Changing a nanobody against a UTRA domain protein

The target is a UTRA domain-containing protein from Micrococcales, possibly a single domain of it. Its binding site lies mostly on beta strands, where hydrophobic and charged side chains mix, with loops and helical residues alongside.

Target sequence: MVRRENWYFADDEPMQQGVTYIPSEVAEGTPLADSADMGKGSLYARFADRGYVIASIREEVSARMPGPDEARRLHIPDGIPVLEVLHTGIDTAGRPFEVTRFVMRADYNAVQYTMPINEEGAK

Starting nanobody (VHH) sequence: QVQLVESGGGLVQAGGSLRLSCAASGFTISGSYIWWYRQAPGKEREWVAAISGADDATWYADSVKGRFTISRDNAKNTVYLQMNSLKPEDTAVYYCNVLAFLEDGGMENYWGQGTQVTVSA

Computed backbone of the complex, before any changes:
């Protein structure tokens, strides 16, 4: 497994932390990529170059109060919750292989989805 | 520290069943990602099944769908692989792999030592 850590800031304040885990056989022979914005587009292109094609993405979103270490590292005032997103890239063989845990201050972040309605009326 | 101990392997006749266990200590498995992999002699390690999330979402390789079931018992901090309708092609060392969620927002990846499964014709 190869671990990658990303930080996102607004006005010199940390807003979120992302930690990505990738199987070694997928990452071997490539440099670790820099952080992508909130997405995984350039990272997924590197996976596809090596024959690992993402077929779907699963995200589990939850809200909770931060632990003491998270509050300190993200500079979270008392009473402000975090959003946690567990992001999973699933390949064409149905294997979940790319896992990213995002923890973000809820007062500065939103999670957004646009879901295309493919083959409307056909499925 | 984290420790993973697989058990439940053994010799079984084709068509039989086994239940593998992966007992975790040093962290709570609730919500963690857990994979089962297997490796037959002379072959590359292959993914078998996975479980994760608060709702215990599950995934299976095509070769085991309908025969194998992954599950989690949070009270016992243990993951299971129920293997039914076993075939000689299922003969391998089975490994659990856990992505433990840390209190600081990080993750750590751990492997068990493996348990041998042998399916005789």
């Amino acid at each position: 497994m190869v671990r990658r850590e990303n930080w996102y800031f607004a006005d010199d304040e940390p807003m979120q932390q992302g930690v990505t885990y990738i199987p070694s056989e997928v990452a071997e022979g490539t440099p670790l990529a820099d952080s992508a914005d909130m997405g995984k587009g350039s990272l997924y292109a590197r996976f596809a170059d090596r024959g690992y094609v993402i077929a779907s993405i699963r995200e589990e979103v939850s809200a909770r109060m931060p632990g003491p270490d998270e509050a300190r590292r993200l500079h979270i005032p008392d009473g402000i919750p975090v959003l946690e997103v567990l992001h999973t890239g699933i390949d064409t063989a149905g294997r979940p292989f790319e896992v990213t845990r995002f923890v973000m201050r809820a007062d500065y972040n939103a999670v957004q989805y646009t879901m295309p309605i493919n083959e409307e009326g056909a499925k | 520290q984290v420790q993973l101990v697989e058990s439940g392997g053994g010799l079984v006749q084709a068509g039989g069943s086994l239940r593998l266990s992966c007992a975790a200590s040093g962290f709570t498995i609730s919500g963690s990602y857990i994979w089962w992999y297997r490796q037959a002699p002379g072959k590359e390690r292959e993914w078998v099944a996975a479980i994760s999330g608060a709702d215990d979402a599950t995934w299976y390789a095509d070769s085991v769908k309908g025969r194998f079931t992954i599950s989690r018992d949070n009270a016992k901090n243990t993951v299971y692989l129920q293997m039914n309708s076993l075939k000689p092609e299922d003969t391998a060392v089975y490994y659990c792999n856990v992505l433990a969620f840390l209190e600081d927002g990080g993750m750590e990846n751990y492997w068990g030592q493996g348990t041998q499964v042998t399916v005789s014709a």

All structures and effects on binding here are a prediction model's estimates, presumably reasonable but never measured. Numbering is sequential along each chain and follows no antibody scheme. Each design is made from, and compared with, the best so far, called the parent.

Q: Binder Tyr33, in CDR1, rests against target Leu86, Thr88, Pro96 and Val99 and hydrogen bonds to Thr88. Should I expect Y33G to leave binding intact, or alter it?

A: Expect it to be far weaker. The nanobody has no reliable placement on the target. Removing the side chain probably leaves a hollow over this largely hydrophobic patch and loosens the loop.

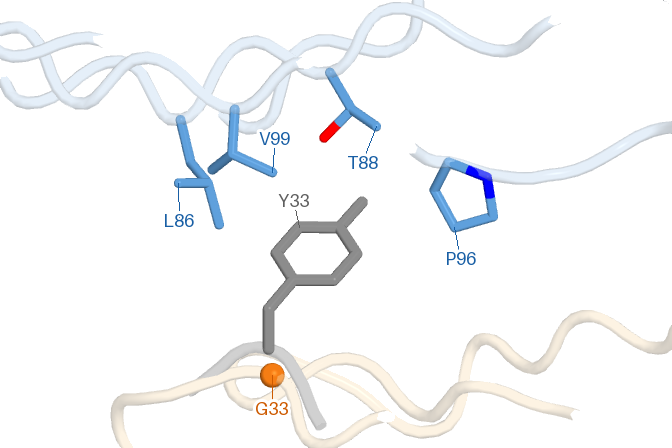
Y33G, overlaid on the parent's pose near target Leu86, Thr88, Pro96 and Val99, with the old side chain gray, the new one orange and target residues blue. Only one of the repeated predictions is pictured each time, with dashes for its possible hydrogen bonds; the description keeps to bonds found in a majority of the models.

Q: Binder Leu99, in CDR3, touches target Tyr21 and Val99. Suppose L99I is introduced: what happens to binding?

A: It is predicted to weaken greatly, and no convincing complex forms. Both residues are hydrophobic, so shape is the likely problem: isoleucine branches closer to the backbone.

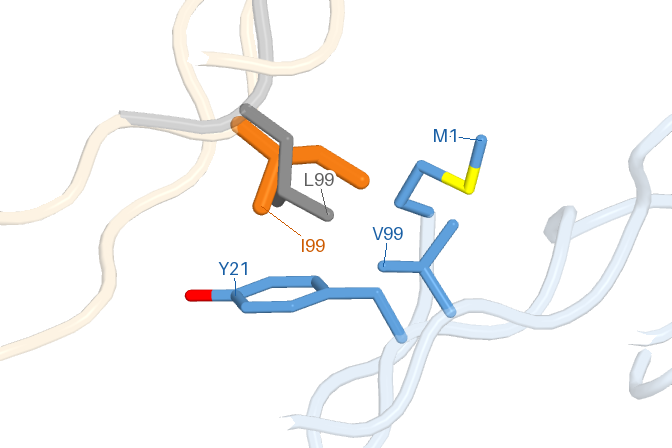
L99I beside target Met1, Tyr21 and Val99.

Q: The backbone of binder Ala54, in CDR2, hydrogen bonds to target Glu60. Could you say whether A54K is favorable?

A: It is predicted to be neutral and is not kept. Lysine retains the backbone bond, lies against Glu60, hydrogen bonds to target Ser62 and forms a salt bridge with target Glu84. The cost of immobilizing and dehydrating it may cancel these gains.

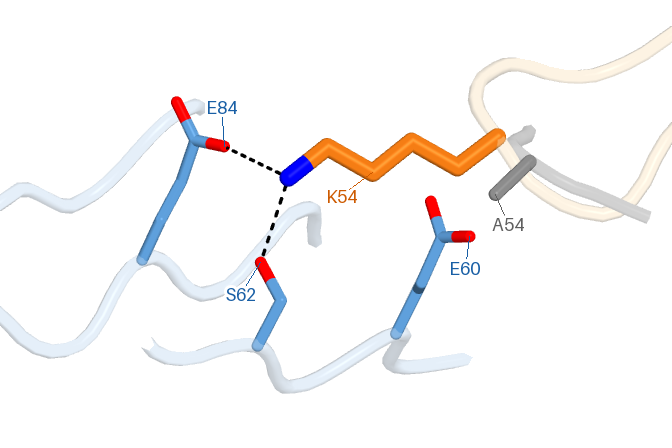
A54K with target Glu60, Ser62 and Glu84.

Q: Binder Gly53, in CDR2, only grazes target Glu60. Rank G53A against the parent: which binds more strongly?

A: Neither; they look equivalent in the prediction, so the parent stays. Alanine brushes target Leu86, while binder Asp104 gains contact with target Asp69 and binder Met107 loses target Val99. There seems to be room for a methyl group, but little reward.

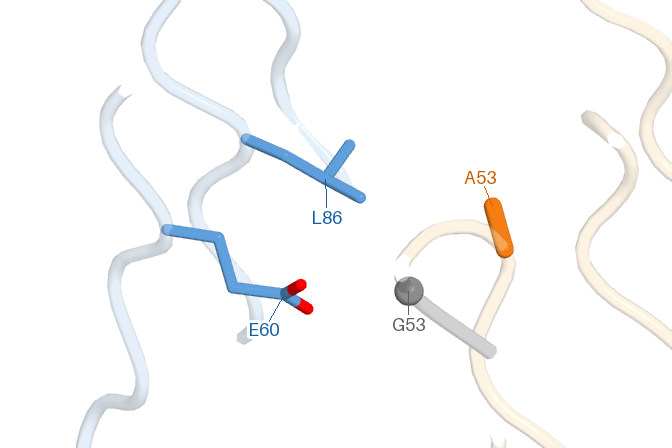
G53A near target Glu60 and Leu86.

Q: Would ordering Y33V, replacing the ring that covers target Leu86, Thr88, Pro96 and Val99, give me a better binder?

A: No, an equivalent one is predicted, and tyrosine stays. Valine reaches only Leu86 and Val99, while binder Ala57 gains contact with target Arg58. A compact hydrophobic group apparently suffices, without the hydrogen bond to Thr88.

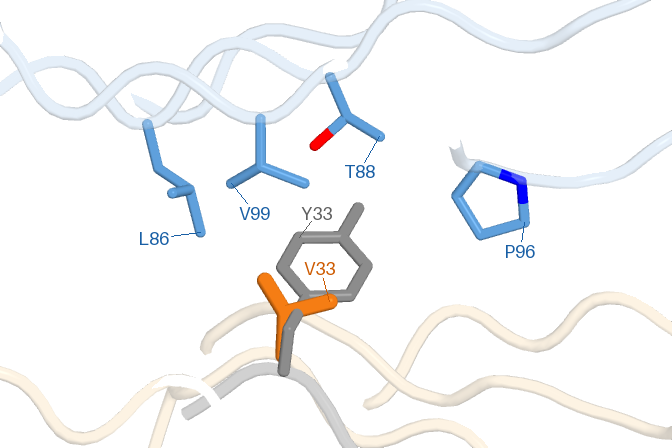
Y33V against target Leu86, Thr88, Pro96 and Val99.

Q: Binder Asp104, in CDR3, forms a salt bridge with target Arg73. Should I expect D104K to preserve binding, or alter it?

A: Expect a large turn for the worse. The nanobody cannot be placed with confidence. Lysine would bring a positive charge toward Arg73, probably turning attraction into repulsion.

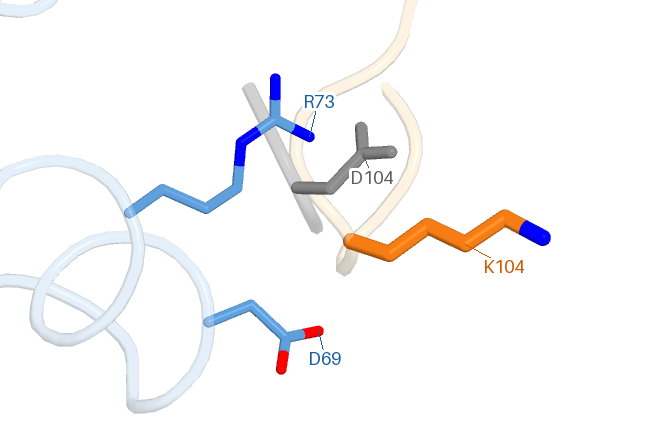
D104K, overlaid on the parent's pose, with target Asp69 and Arg73.

Q: Suppose Y33W replaces the tyrosine lying on target Leu86, Thr88, Pro96 and Val99. What happens to binding?

A: Predicted binding falls sharply, with no dependable pose. Since valine serves about as well as tyrosine, the larger double ring may simply not fit.

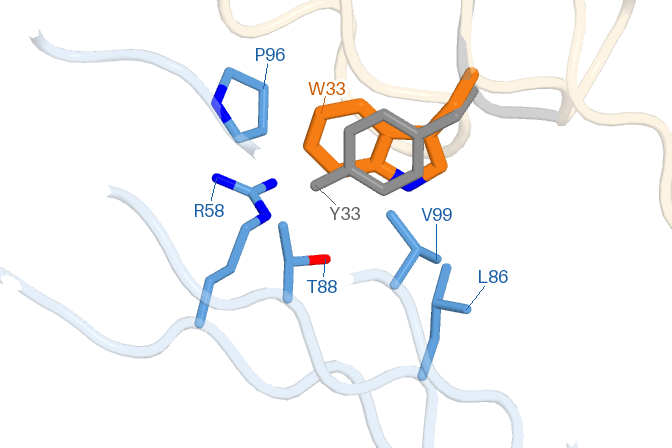
Y33W among target Arg58, Leu86, Thr88, Pro96 and Val99.

Q: Binder Ala54 bonds to target Glu60, binder Leu99 touches target Tyr21 and Val99, and binder Phe101, in CDR3, lies on target Leu86 and Arg101. Are A54G, L99R and F101L favorable together?

A: No, they are predicted to be highly unfavorable, and no trustworthy complex emerges. Burying arginine in leucine's hydrophobic place is a plausible cause, but the three effects cannot be separated.

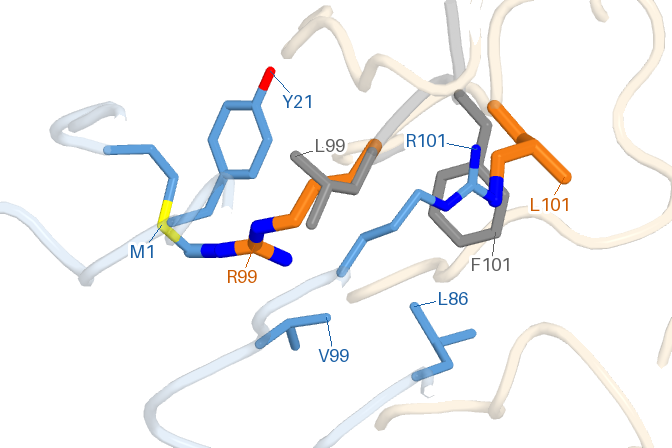
L99R and F101L with target Met1, Tyr21, Leu86, Val99 and Arg101.

Q: Binder Met107, in CDR3, spans target Val19, Tyr21, Val99 and Arg101; binder Tyr33 covers the target's Leu86 patch, and binder Ala54 bonds to its Glu60. How does a design with Y33V, A54V and M107I rank against the parent?

A: The parent is predicted to bind far more strongly, and this design's placement is uncertain. Y33V is tolerated alone, so suspicion falls on the branched residues at 54 and 107, or on the combination.

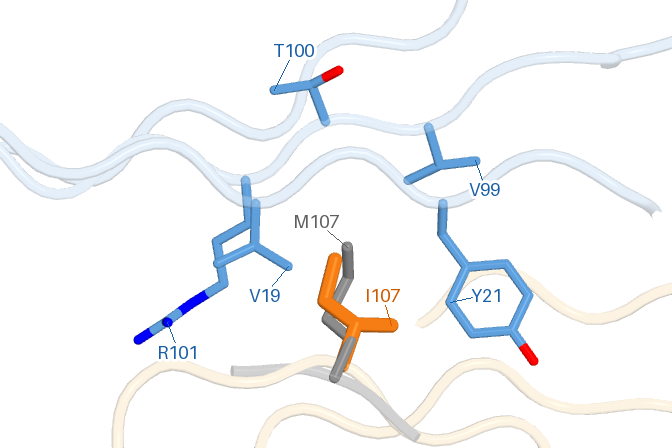
M107I beside target Val19, Tyr21, Val99, Thr100 and Arg101.

Q: Binder Glu103, in CDR3, makes marginal contact with target Glu70. Would ordering E103D give me a better binder?

A: Yes, a better one is predicted, and it becomes the parent. Aspartate also just skims Glu70, while binder Met107 gains contact with target Thr100. The loop may settle differently, but the contacts at 103 do not explain the gain.

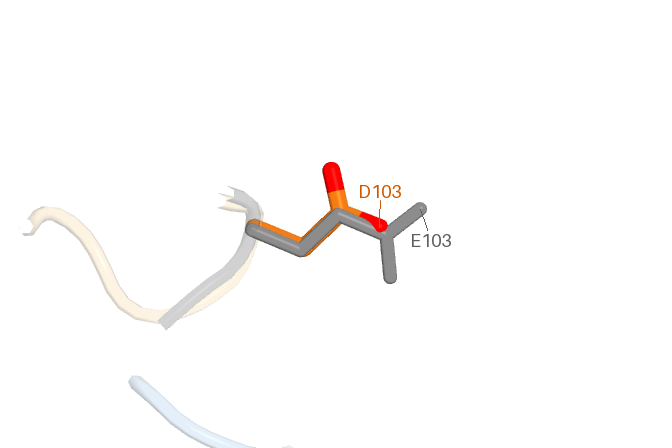
E103D, with no target residue close enough to draw.

Q: Binder Tyr33 still covers target Leu86, Thr88, Pro96 and Val99. Should I expect Y33P to leave binding intact?

A: No, expect it to be much weaker, with no credible pose. Proline removes the aromatic ring and constrains the backbone, which may leave the patch poorly filled with these neighbors around it.

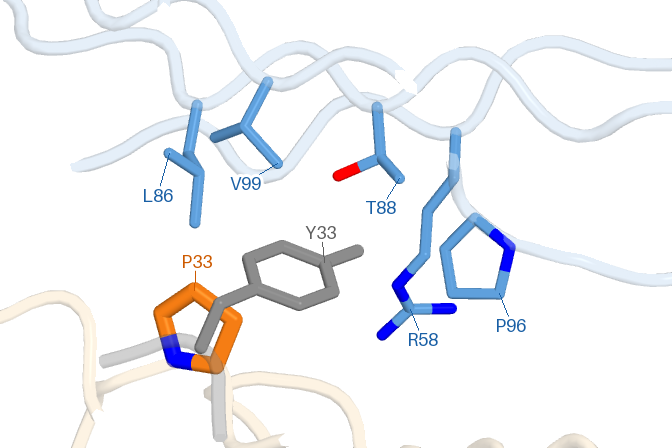
Y33P near target Arg58, Leu86, Thr88, Pro96 and Val99.

Q: Binder Tyr33 sits on that same patch; in CDR3, Ala100 has no stable target contact and the Leu102 backbone bonds to target Arg101. Suppose Y33I, A100N and L102P are introduced: what happens?

A: Predicted binding hardly moves, and the parent stays. Ile33 touches target Leu86 and Val99, like valine; Asn100 finds no steady partner, and Pro102 keeps the backbone bond. Among other shifts, binder Phe101 gains target Val99, while binder Asp104 loses its salt bridge to target Arg73. Gains and losses may balance.

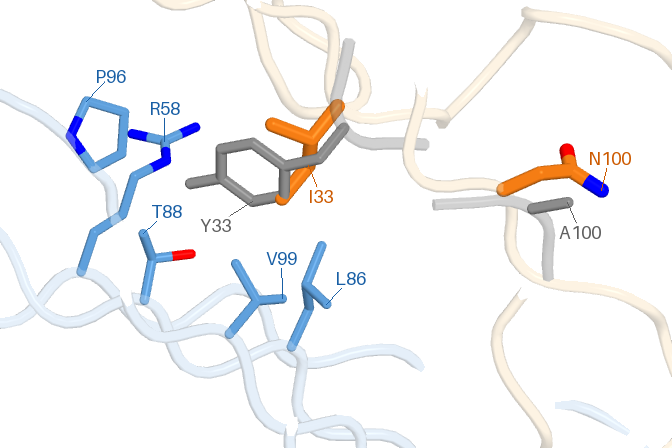
Y33I and A100N with target Arg58, Leu86, Thr88, Pro96 and Val99.

Q: Binder Tyr33 covers the target's Leu86 patch, binder Ser52 in CDR2 grazes Leu86, and binder Ala54 bonds to target Glu60. Could you say whether Y33P, S52I and A54R are favorable together?

A: Yes, they are predicted to be favorable, and all three join E103D in the parent. Pro33 touches Leu86, Ile52 reaches target Pro96, and Arg54 adds packing and a salt bridge to the backbone bond with Glu60. Binder Asn109 gains a backbone hydrogen bond to target Tyr21. Since Y33P alone fares badly, one or both companions apparently compensate, perhaps with isoleucine filling space vacated by tyrosine.

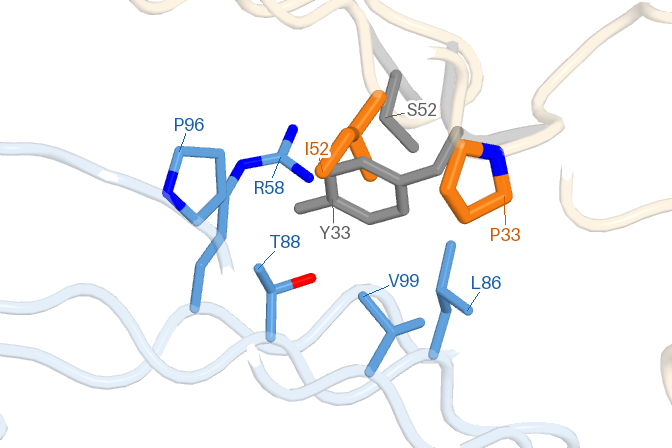
Y33P and S52I with target Arg58, Leu86, Thr88, Pro96 and Val99.

Q: Binder Arg54 pairs with target Glu60, binder Leu99 touches target Met1, Tyr21 and Val99, and the Gly105 backbone in CDR3 bonds to target Gln17 and Arg101. Which binds more strongly, the parent or a design with R54Q, L99Q and G105S?

A: The parent is predicted to be stronger. Gln54 loses the salt bridge, Gln99 loses Met1, and the Ser105 backbone trades Arg101 for target Arg3. Among wider shifts, binder Trp35 loses its hydrogen bond to target Pro96. Lost charge pairing and a polar group on a hydrophobic surface may both contribute.

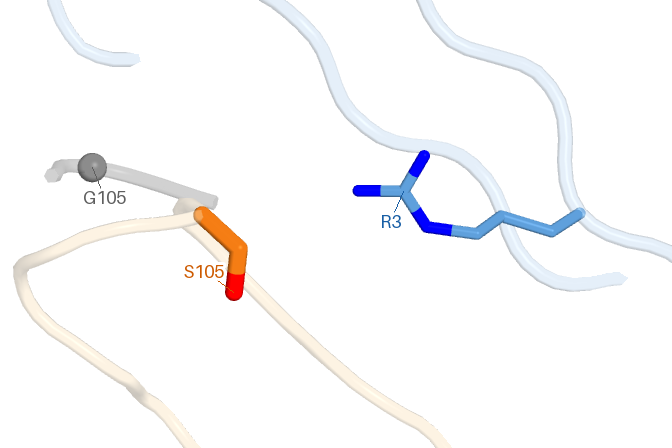
G105S near target Arg3, with the parent overlaid on the new pose.

Q: Binder Trp59, in CDR2, lies against target Arg58, Ile90 and Pro96. Would ordering W59Y give me a better binder?

A: No, predicted binding is equivalent, so tryptophan stays. Tyrosine keeps Ile90 and Pro96 but loses Arg58, suggesting that this contact adds little.

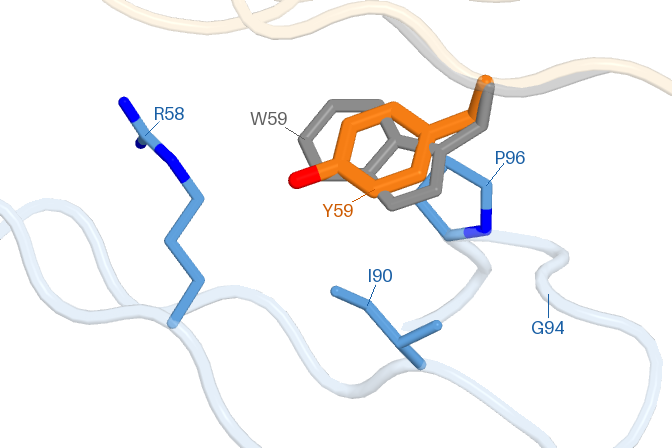
W59Y beside target Arg58, Ile90, Gly94 and Pro96.

Q: Binder Gly53 now lightly brushes target Arg58 and Glu60. Should I expect G53P to leave binding intact, or alter it?

A: Expect it to worsen greatly. Proline gains a backbone bond to Arg58 and contact with target Leu86, but binder Pro33 loses Leu86 and binder Leu102 loses its bond to target Arg101. Alanine is tolerated in an earlier parent, so proline's rigidity may be distorting the fit.

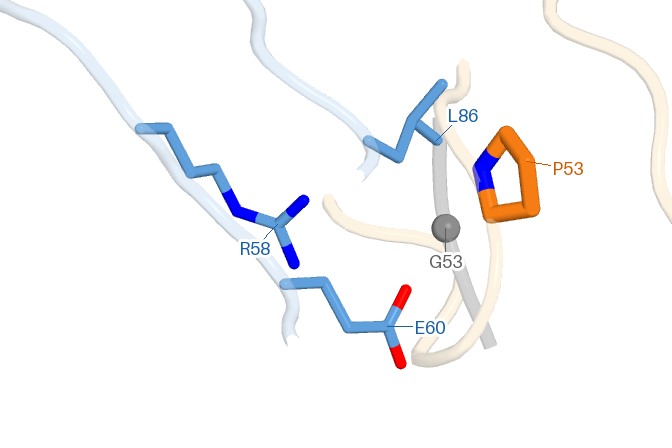
G53P with target Arg58, Glu60 and Leu86.

Q: Binder Asp103 skims target Asp69 and Glu70. Suppose D103E restores the original residue: what happens to binding?

A: Little difference is predicted, and aspartate stays. Glutamate only grazes Glu70. Aspartate's earlier advantage may depend on the rest of the binder; the contacts do not say why.

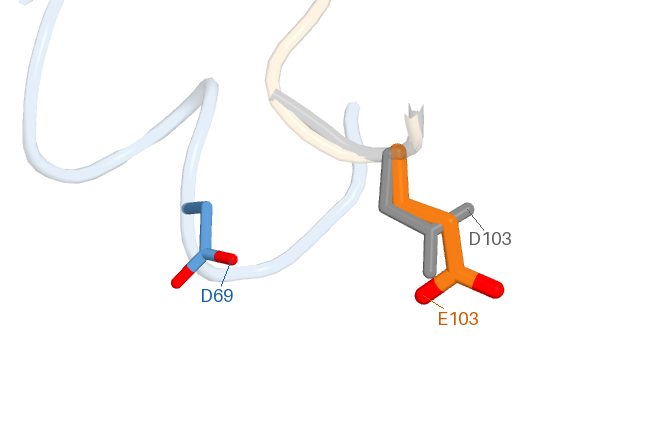
D103E near target Asp69.

Q: In CDR3, the backbones of binder Leu102, Gly105 and Gly106 all bond to target Arg101, and Gly105 also bonds to target Gln17. Are L102H, G105E and G106Y favorable together?

A: No, they are predicted to be unfavorable. His102 and Tyr106 lose their Arg101 bonds, although binder Asp104 gains one. Glu105 keeps its own and pairs with target Arg73, but loses Gln17 and approaches the target's acidic Asp69 and Glu70. Repulsion and a reshaped loop are plausible causes, though no single change can be blamed.

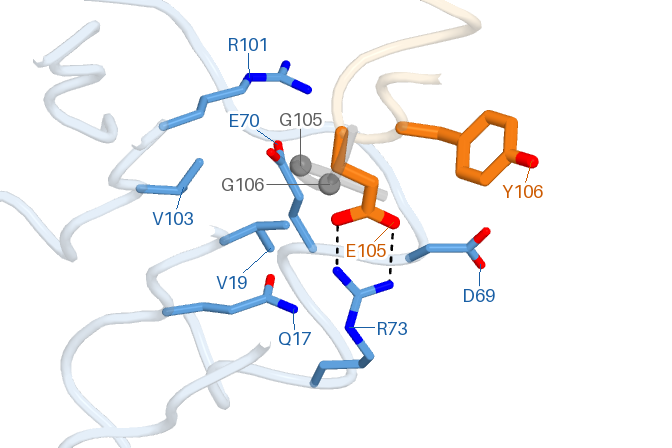
G105E and G106Y among target Gln17, Asp69, Glu70, Arg73 and Arg101.

The best design carries Y33P, S52I, A54R and E103D. It is predicted to bind far better than the start, with moderate confidence in its modeled interface.

Final sequence: QVQLVESGGGLVQAGGSLRLSCAASGFTISGSPIWWYRQAPGKEREWVAAIIGRDDATWYADSVKGRFTISRDNAKNTVYLQMNSLKPEDTAVYYCNVLAFLDDGGMENYWGQGTQVTVSA

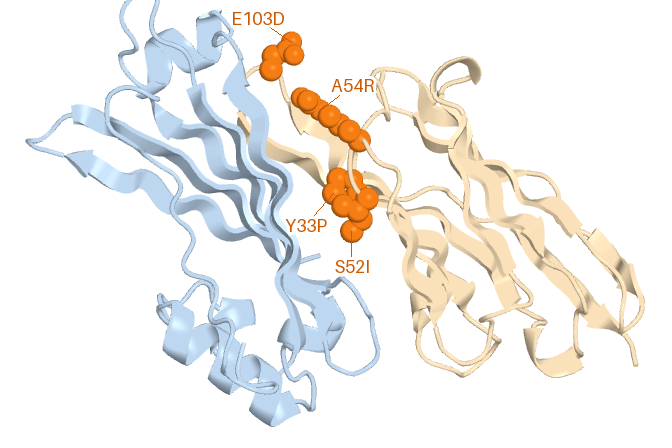
The whole final complex, with the target pale blue, the binder pale orange and side chains that differ from the start as orange spheres.

The predictions favor hydrophobic cover over target Tyr21, Leu86, Pro96 and Val99, supplied largely by binder Trp35, Trp47, Trp59, Leu99, Phe101 and Met107. Position 99 prefers leucine to isoleucine, while 59 also accepts tyrosine. Position 33 accepts tyrosine or a compact branched hydrophobic residue; proline succeeds there only in the design that also has Ile52 and Arg54.

Around this core, the favored design pairs binder Arg54 with target Glu60, binder Asp55 with target Arg58 and binder Asp104 with target Arg73, although an extra salt bridge does not guarantee a gain. It also keeps glycines at 105 and 106, where the CDR3 backbone holds target Arg101. The predictions argue against glycine or tryptophan at 33, proline at 53 and lysine at 104. Less certainly, because those changes come in groups, they disfavor polar residues at 99, isoleucine at 107 and bulky replacements for the two glycines.